# A nanobody against a helical surface of a streptococcal peptidase

A helix of the target, a peptidase from Streptococcus, presented a leucine around which the starting nanobody gathered side chains from both its framework and its loops. The structures and outcomes here were all computed rather than measured, with each mutation's effect inferred from a predicted interface.

Target sequence, possibly a single domain: MLKYDKQIRLVIEKNIDLQYDINTIGVLDILTDYGIDSLKYISIIIALEDYFDIKIPDNYLDFSKSNTIQKLNLILEKLL

Starting nanobody: DVQLVESGGGLVQPGGSLRLSCAASGFWFGIRFMSWFRQAPGKEREFIGAISWRTGSIYYAVSEKGRFTISRDNSKNTLYLQMNSLRPEDTAVYYCAAIARVGSKSNPHTRAYWGQGTLVTVSS

Numbering runs sequentially along each chain and follows no antibody scheme. The leucine, target Leu39, lay against the binder's Phe33, Phe37, Ala97, Ile99 and Trp114. Around this cluster, binder Arg32 and Arg54 paired with target Asp50, and binder Glu44 with target Lys65.

## The Leu39 helix and its charged rim

The first design put asparagine in place of Arg54, the CDR2 partner of target Asp50, and tyrosine in place of Ala97, which touched target Leu39 from CDR3. The substitutions reduced predicted affinity. No reliable pose emerged, so either the missing charge or crowding by tyrosine could have been responsible.

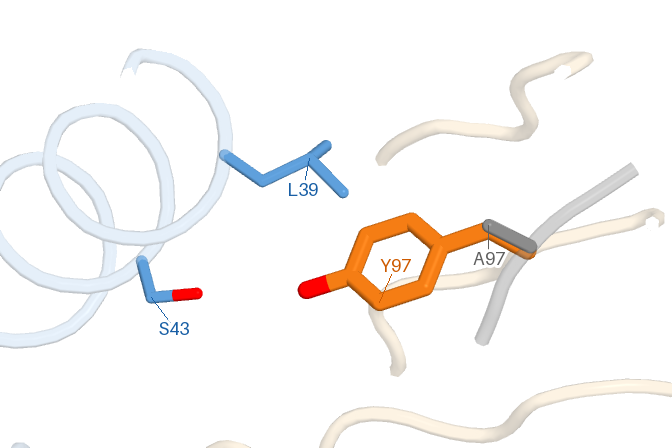
Tyrosine in place of Ala97 near target Leu39 and Ser43, with the old side chain gray, the new one orange and target residues blue. Throughout, dashed lines are the polar contacts of just the one model drawn; a bond that most other predictions lack is treated as absent in the text.

Next came arginine in place of Phe33, the CDR1 ring lying across target Leu39, Ile42, Ser43 and Ile46. Carrying it, the binder was impaired in predicted binding relative to the start. Its placement was uncertain, but a charge probably suited this largely hydrophobic patch poorly.

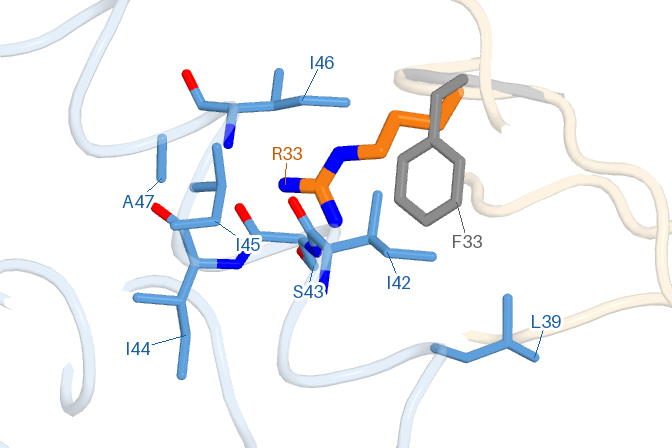
Arginine in place of Phe33, laid onto the earlier pose, with target Leu39 and Ile42 through Ala47.

Glycine in place of Ser57, which rested on target Lys55, was paired with glycine in place of Ala112, which grazed target Leu39. Adding them was expected to make little difference. Both glycines brushed the same neighbours, and binder Ile99 gained packing on target Ser43, suggesting that little of value had been removed.

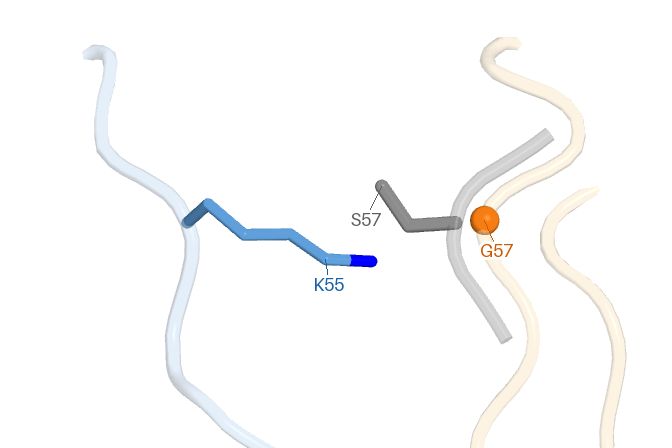
Glycine in place of Ser57 beside target Lys55.

In CDR2, arginine went in place of Ala50, which grazed target Ile42, and asparagine in place of Ser57, against target Lys55. The pair lowered predicted affinity. With no dependable pose, I could only suspect that arginine was too large and polar for a spot beside isoleucine.

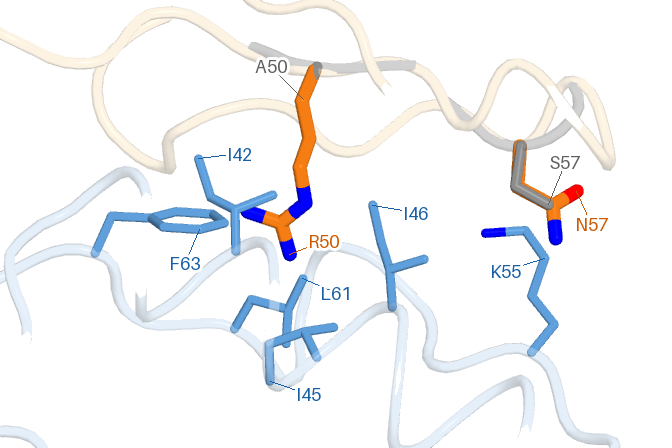
Arginine in place of Ala50 and asparagine in place of Ser57, laid onto the earlier pose near target Ile42, Ile46, Lys55 and Phe63.

Lysine in place of Arg54 and threonine in place of Ser57 altered the partners of target Asp50 and Lys55. The binder was essentially unchanged in modelled binding. In a shifted pose, Lys54 made no lasting contact and binder Phe33 left target Leu39. Perhaps in compensation, Thr57 hydrogen-bonded to target Asp58 and binder Arg32 paired with target Glu49.

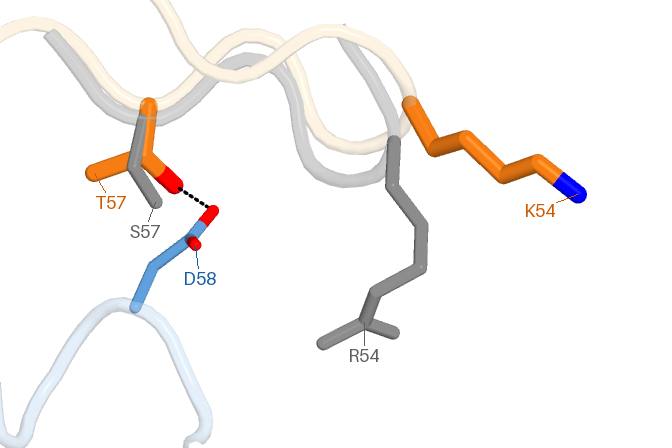
Threonine in place of Ser57 and lysine in place of Arg54, with target Asp58 and the old binder laid onto the new pose.

Asparagine went in place of His109, a CDR3 residue with no stable target contact. Binding was predicted to be about the same. Asn109 skimmed target Lys14 and Asn15, apparently too lightly to matter.

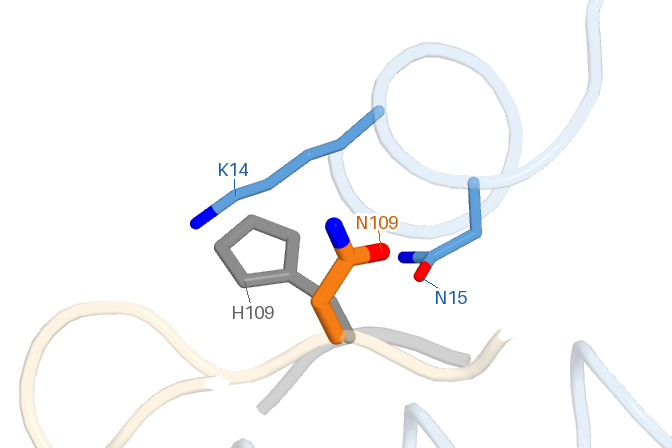
Asparagine in place of His109 near target Lys14 and Asn15, with the old binder laid onto the new pose.

Isoleucine in place of Ser35 and asparagine in place of Ser52 changed residues that lightly touched target Leu39 and Ile46, respectively. The substitutions were neutral for predicted affinity. Ile35 grazed target Leu39 and Ile42, while Asn52 found no partner. The pose moved, and binder Phe33 lost packing as Ile99 and Ala112 gained some, possibly an even trade.

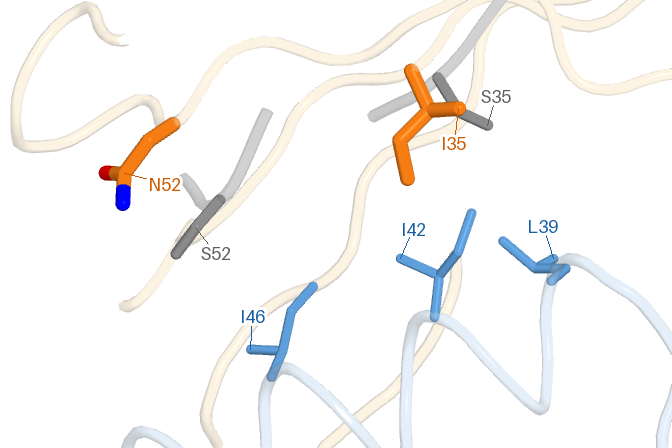
Isoleucine in place of Ser35 and asparagine in place of Ser52, with target Leu39, Ile42 and Ile46.

Lysine in place of Arg54, opposite target Asp50, was then tried alone. The binder was comparable to the start in computed binding. The salt bridge disappeared, which suggested it was dispensable, at least while the position stayed positively charged.

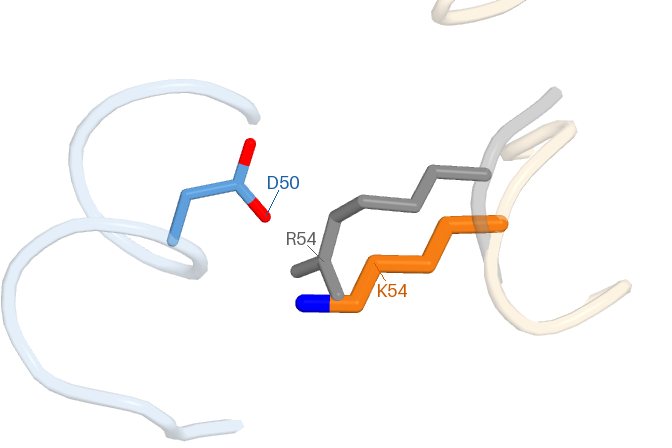
Lysine in place of Arg54, with target Asp50.

Tyrosine in place of Phe33, on the target's hydrophobic patch, came with phenylalanine in place of Ala50, at the edge of target Ile42. Adding both was expected to weaken binding. The complex could not be placed with confidence, and either the hydroxyl or the extra ring might have crowded the helix. The starting sequence remained the best design so far.

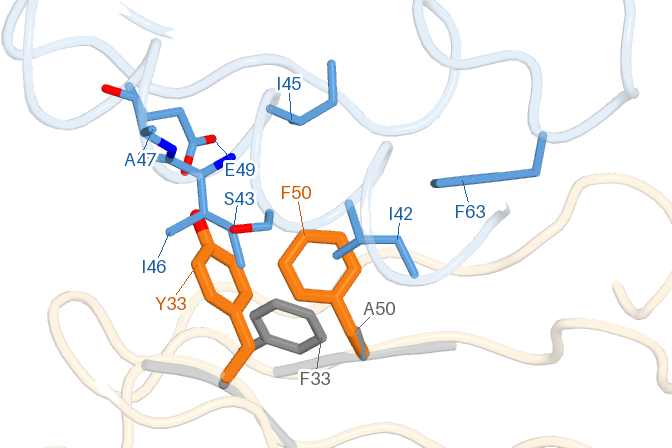
Tyrosine in place of Phe33 and phenylalanine in place of Ala50, laid onto the earlier pose near target Ile42, Ile46 and Phe63.

## CDR3 opposite Ser43, Lys14 and Asn15

Glutamate went in place of Ile99, which packed against target Leu39. The substitution enhanced predicted affinity and was kept. Glu99 hydrogen-bonded to target Ser43, and binder Arg54 reached the backbone of target Glu49. The carboxylate probably helped by giving the serine hydroxyl a partner, which isoleucine could not do.

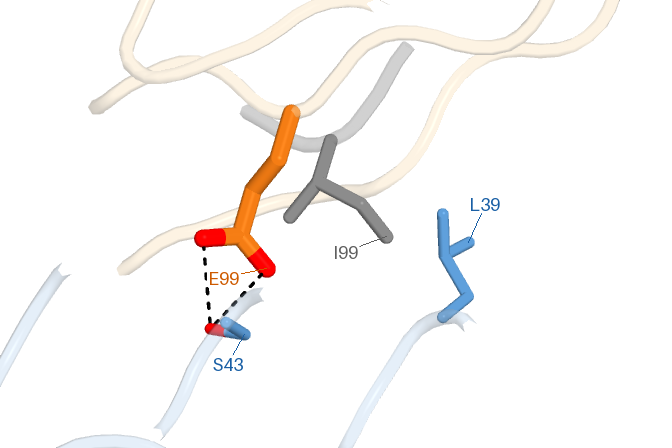
Glutamate in place of Ile99 beside target Leu39 and Ser43.

On that background came tyrosine in place of Pro108, which had no persistent contact, and asparagine in place of Thr110, which grazed target Asn15. Carrying both, the binder was improved in predicted binding and became the best design so far. Tyr108 packed against target Lys14, and Asn110 hydrogen-bonded to the backbone and side chain of target Asn15, though binder Arg54 lost its backbone bond. The wider footprint likely helped, but neither mutation could be credited alone.

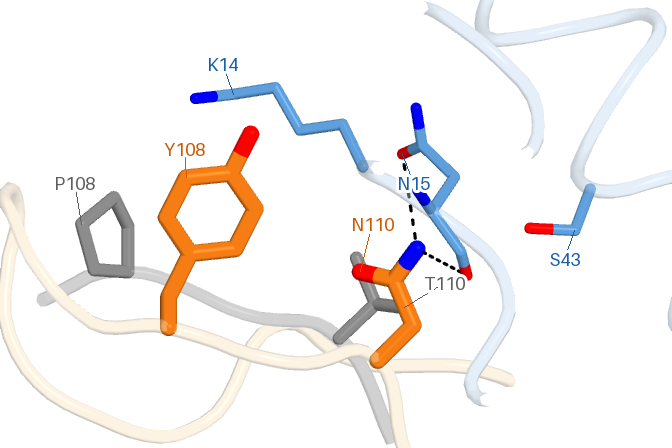
Asparagine in place of Thr110 and tyrosine in place of Pro108, with target Lys14, Asn15 and Ser43.

## The CDR2 edge

Asparagine in place of Thr55, which held no regular contact, accompanied leucine in place of Ile58, which brushed target Asp58. Adding them was predicted to tighten binding, and both were carried forward. Asn55 remained unengaged, and Leu58 only skimmed target Lys55 and Asp58. Nearby, binder Ser57 settled against target Lys55, binder Tyr59 moved its packing from target Asp58 and Phe63 to Ile42 and Glu49, and binder Ala50 lost its packing on target Ile42. The mutated residues' own contacts did not explain the gain, which may have been indirect.

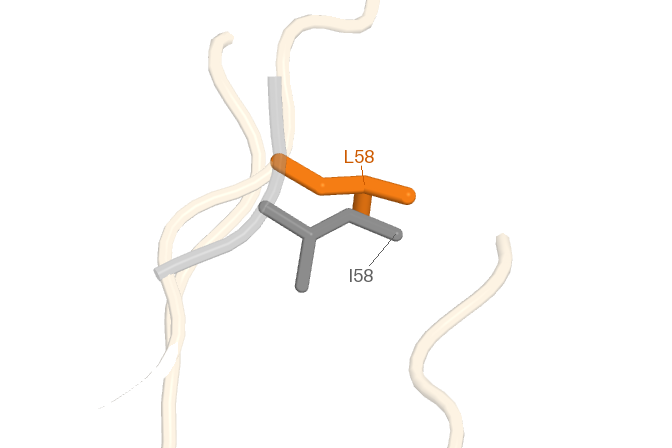
Leucine in place of Ile58, with no target residue close enough to draw.

## CDR1 and neighbouring loop positions

Asparagine went in place of Phe33, the ring spanning target Leu39, Ile42, Ser43 and Ile46. The substitution greatly reduced predicted affinity. Asn33 kept only target Ile46, the pose shifted, and binder Arg32 lost a hydrogen bond it had by then formed to the backbone of target Ser43. Together with the earlier arginine result, this suggested that the patch needed a broad nonpolar side chain.

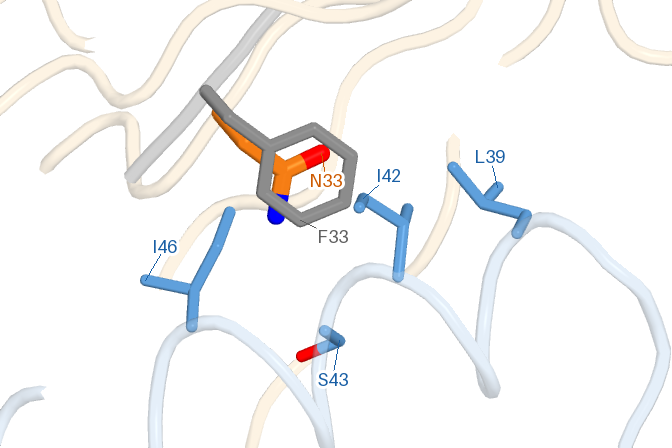
Asparagine in place of Phe33, with target Leu39, Ile42, Ser43 and Ile46.

Lysine in place of His109 revisited a CDR3 position that lacked a firm contact. Relative to the best design so far, the binder was about unchanged in modelled binding, and the mutation was not kept. Lys109 found no partner either, and binder Ser57 slipped off target Lys55. As with asparagine, the position seemed peripheral.

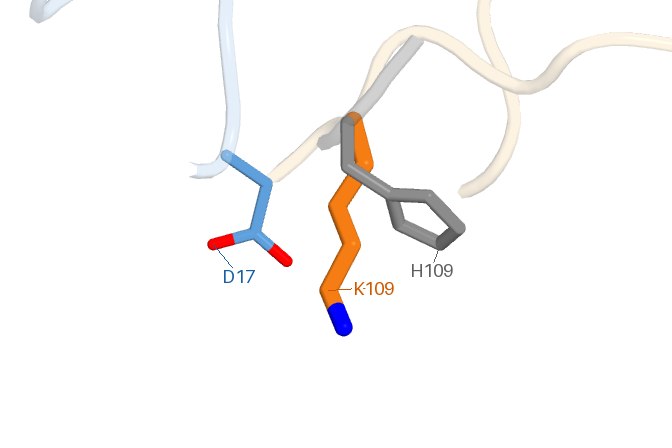
Lysine in place of His109, with target Asp17.

Tyrosine went in place of Arg32, which hydrogen-bonded to the backbone and hydroxyl of target Ser43, and asparagine in place of Arg101, which grazed target Asn15. Adding them was expected to make binding far weaker. Tyr32 packed against target Ser43 and Ile46 and bonded to the backbone of target Ala47, while binder Asn110 lost its bond to the target's Asn15 backbone. The new contacts apparently could not replace the old ones, though the two mutations were not separated.

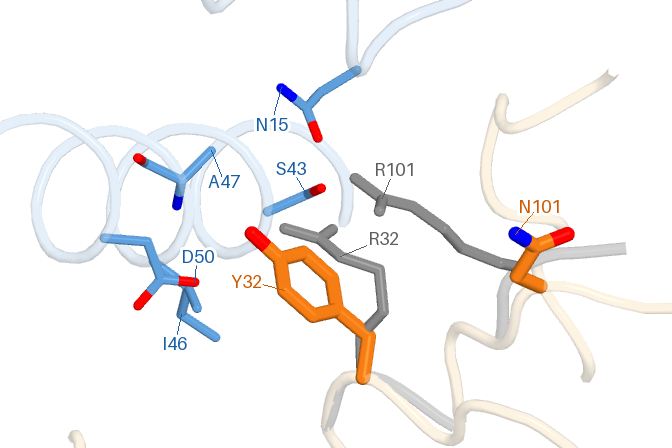
Tyrosine in place of Arg32 and asparagine in place of Arg101, with target Asn15, Ser43, Ile46, Ala47 and Asp50.

Leucine in place of Arg32, the partner of target Ser43, was combined with threonine in place of Ser57, against target Lys55. The substitutions sharply lowered predicted affinity. Thr57 preserved its packing whereas Leu32 made no lasting contact, pointing to position 32 as the likelier cause.

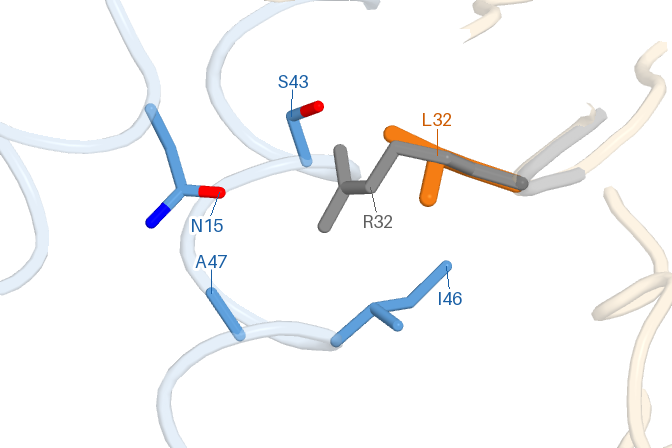
Leucine in place of Arg32, with target Asn15, Ser43, Ile46 and Ala47.

Serine in place of Arg32 put a short polar side chain where a long one had bonded to target Ser43. The binder was severely impaired in computed binding. Ser32 did not engage the target, and binder Ser57 and Asn110 lost contacts with target Lys55 and Asn15. Polarity without arginine's reach or charge seemed insufficient.

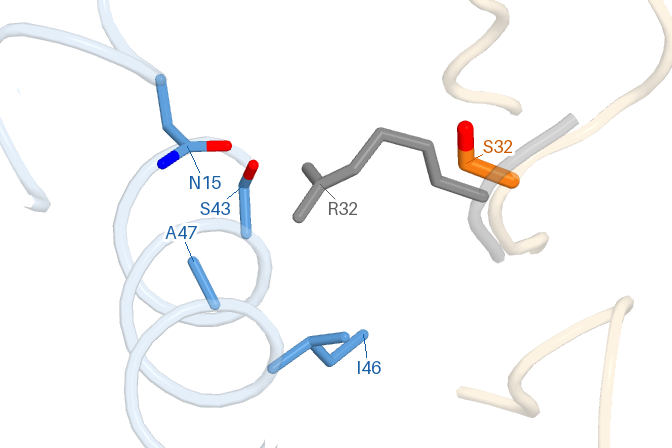
Serine in place of Arg32, with target Asn15, Ser43, Ile46 and Ala47.

Leucine in place of Arg32, opposite target Ser43, was also tried by itself. Binding was predicted to be much weaker. Leu32 again found no partner, and binder Tyr59 left target Ile42, although binder Ala97 gained packing on target Leu39. Replacing the arginine was thus enough for a large predicted loss, plausibly because a long, charged hydrogen-bond donor was needed there.

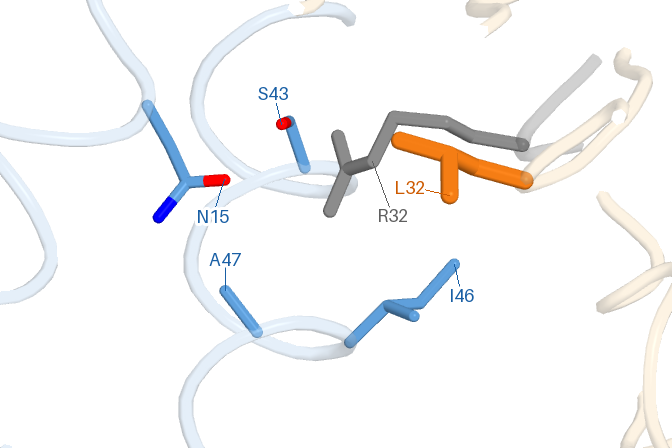
Leucine alone in place of Arg32, with target Asn15, Ser43, Ile46 and Ala47.

## The whole interface

The best design overall carried Asn55, Leu58, Glu99, Tyr108 and Asn110. Its predicted binding was far better than that of the starting nanobody, although the interface was modelled with only moderate confidence.

Final nanobody: DVQLVESGGGLVQPGGSLRLSCAASGFWFGIRFMSWFRQAPGKEREFIGAISWRNGSLYYAVSEKGRFTISRDNSKNTLYLQMNSLRPEDTAVYYCAAEARVGSKSNYHNRAYWGQGTLVTVSS

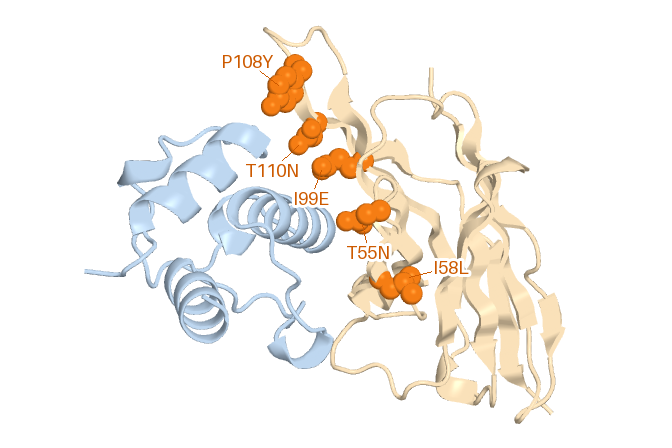
The final complex, with the target pale blue, the binder pale orange and side chains that differ from the start as orange spheres.

The predictions favored a hydrophobic centre bordered by well-placed hydrogen bonds. The clearest preferences were phenylalanine at binder position 33, covering target Leu39, Ile42 and Ile46, and arginine at 32, bonding to target Ser43. Glutamate at 99 engaged the same serine and was the only gain traced to a single mutation. Tyr108 with Asn110, facing target Lys14 and Asn15, was favored as a pair, as was Asn55 with Leu58. The binder's aromatic Phe37, Phe47, Tyr59 and Trp114 and its Glu44 salt bridge also lined the interface but were never varied.

Binder positions 57 and 109 tolerated some change, and 54 accepted lysine. The predictions argued against replacing Arg32 or putting a polar or charged residue at 33. They also disfavored bulky side chains at 50 and 97, though less certainly, since those were only tried alongside other mutations.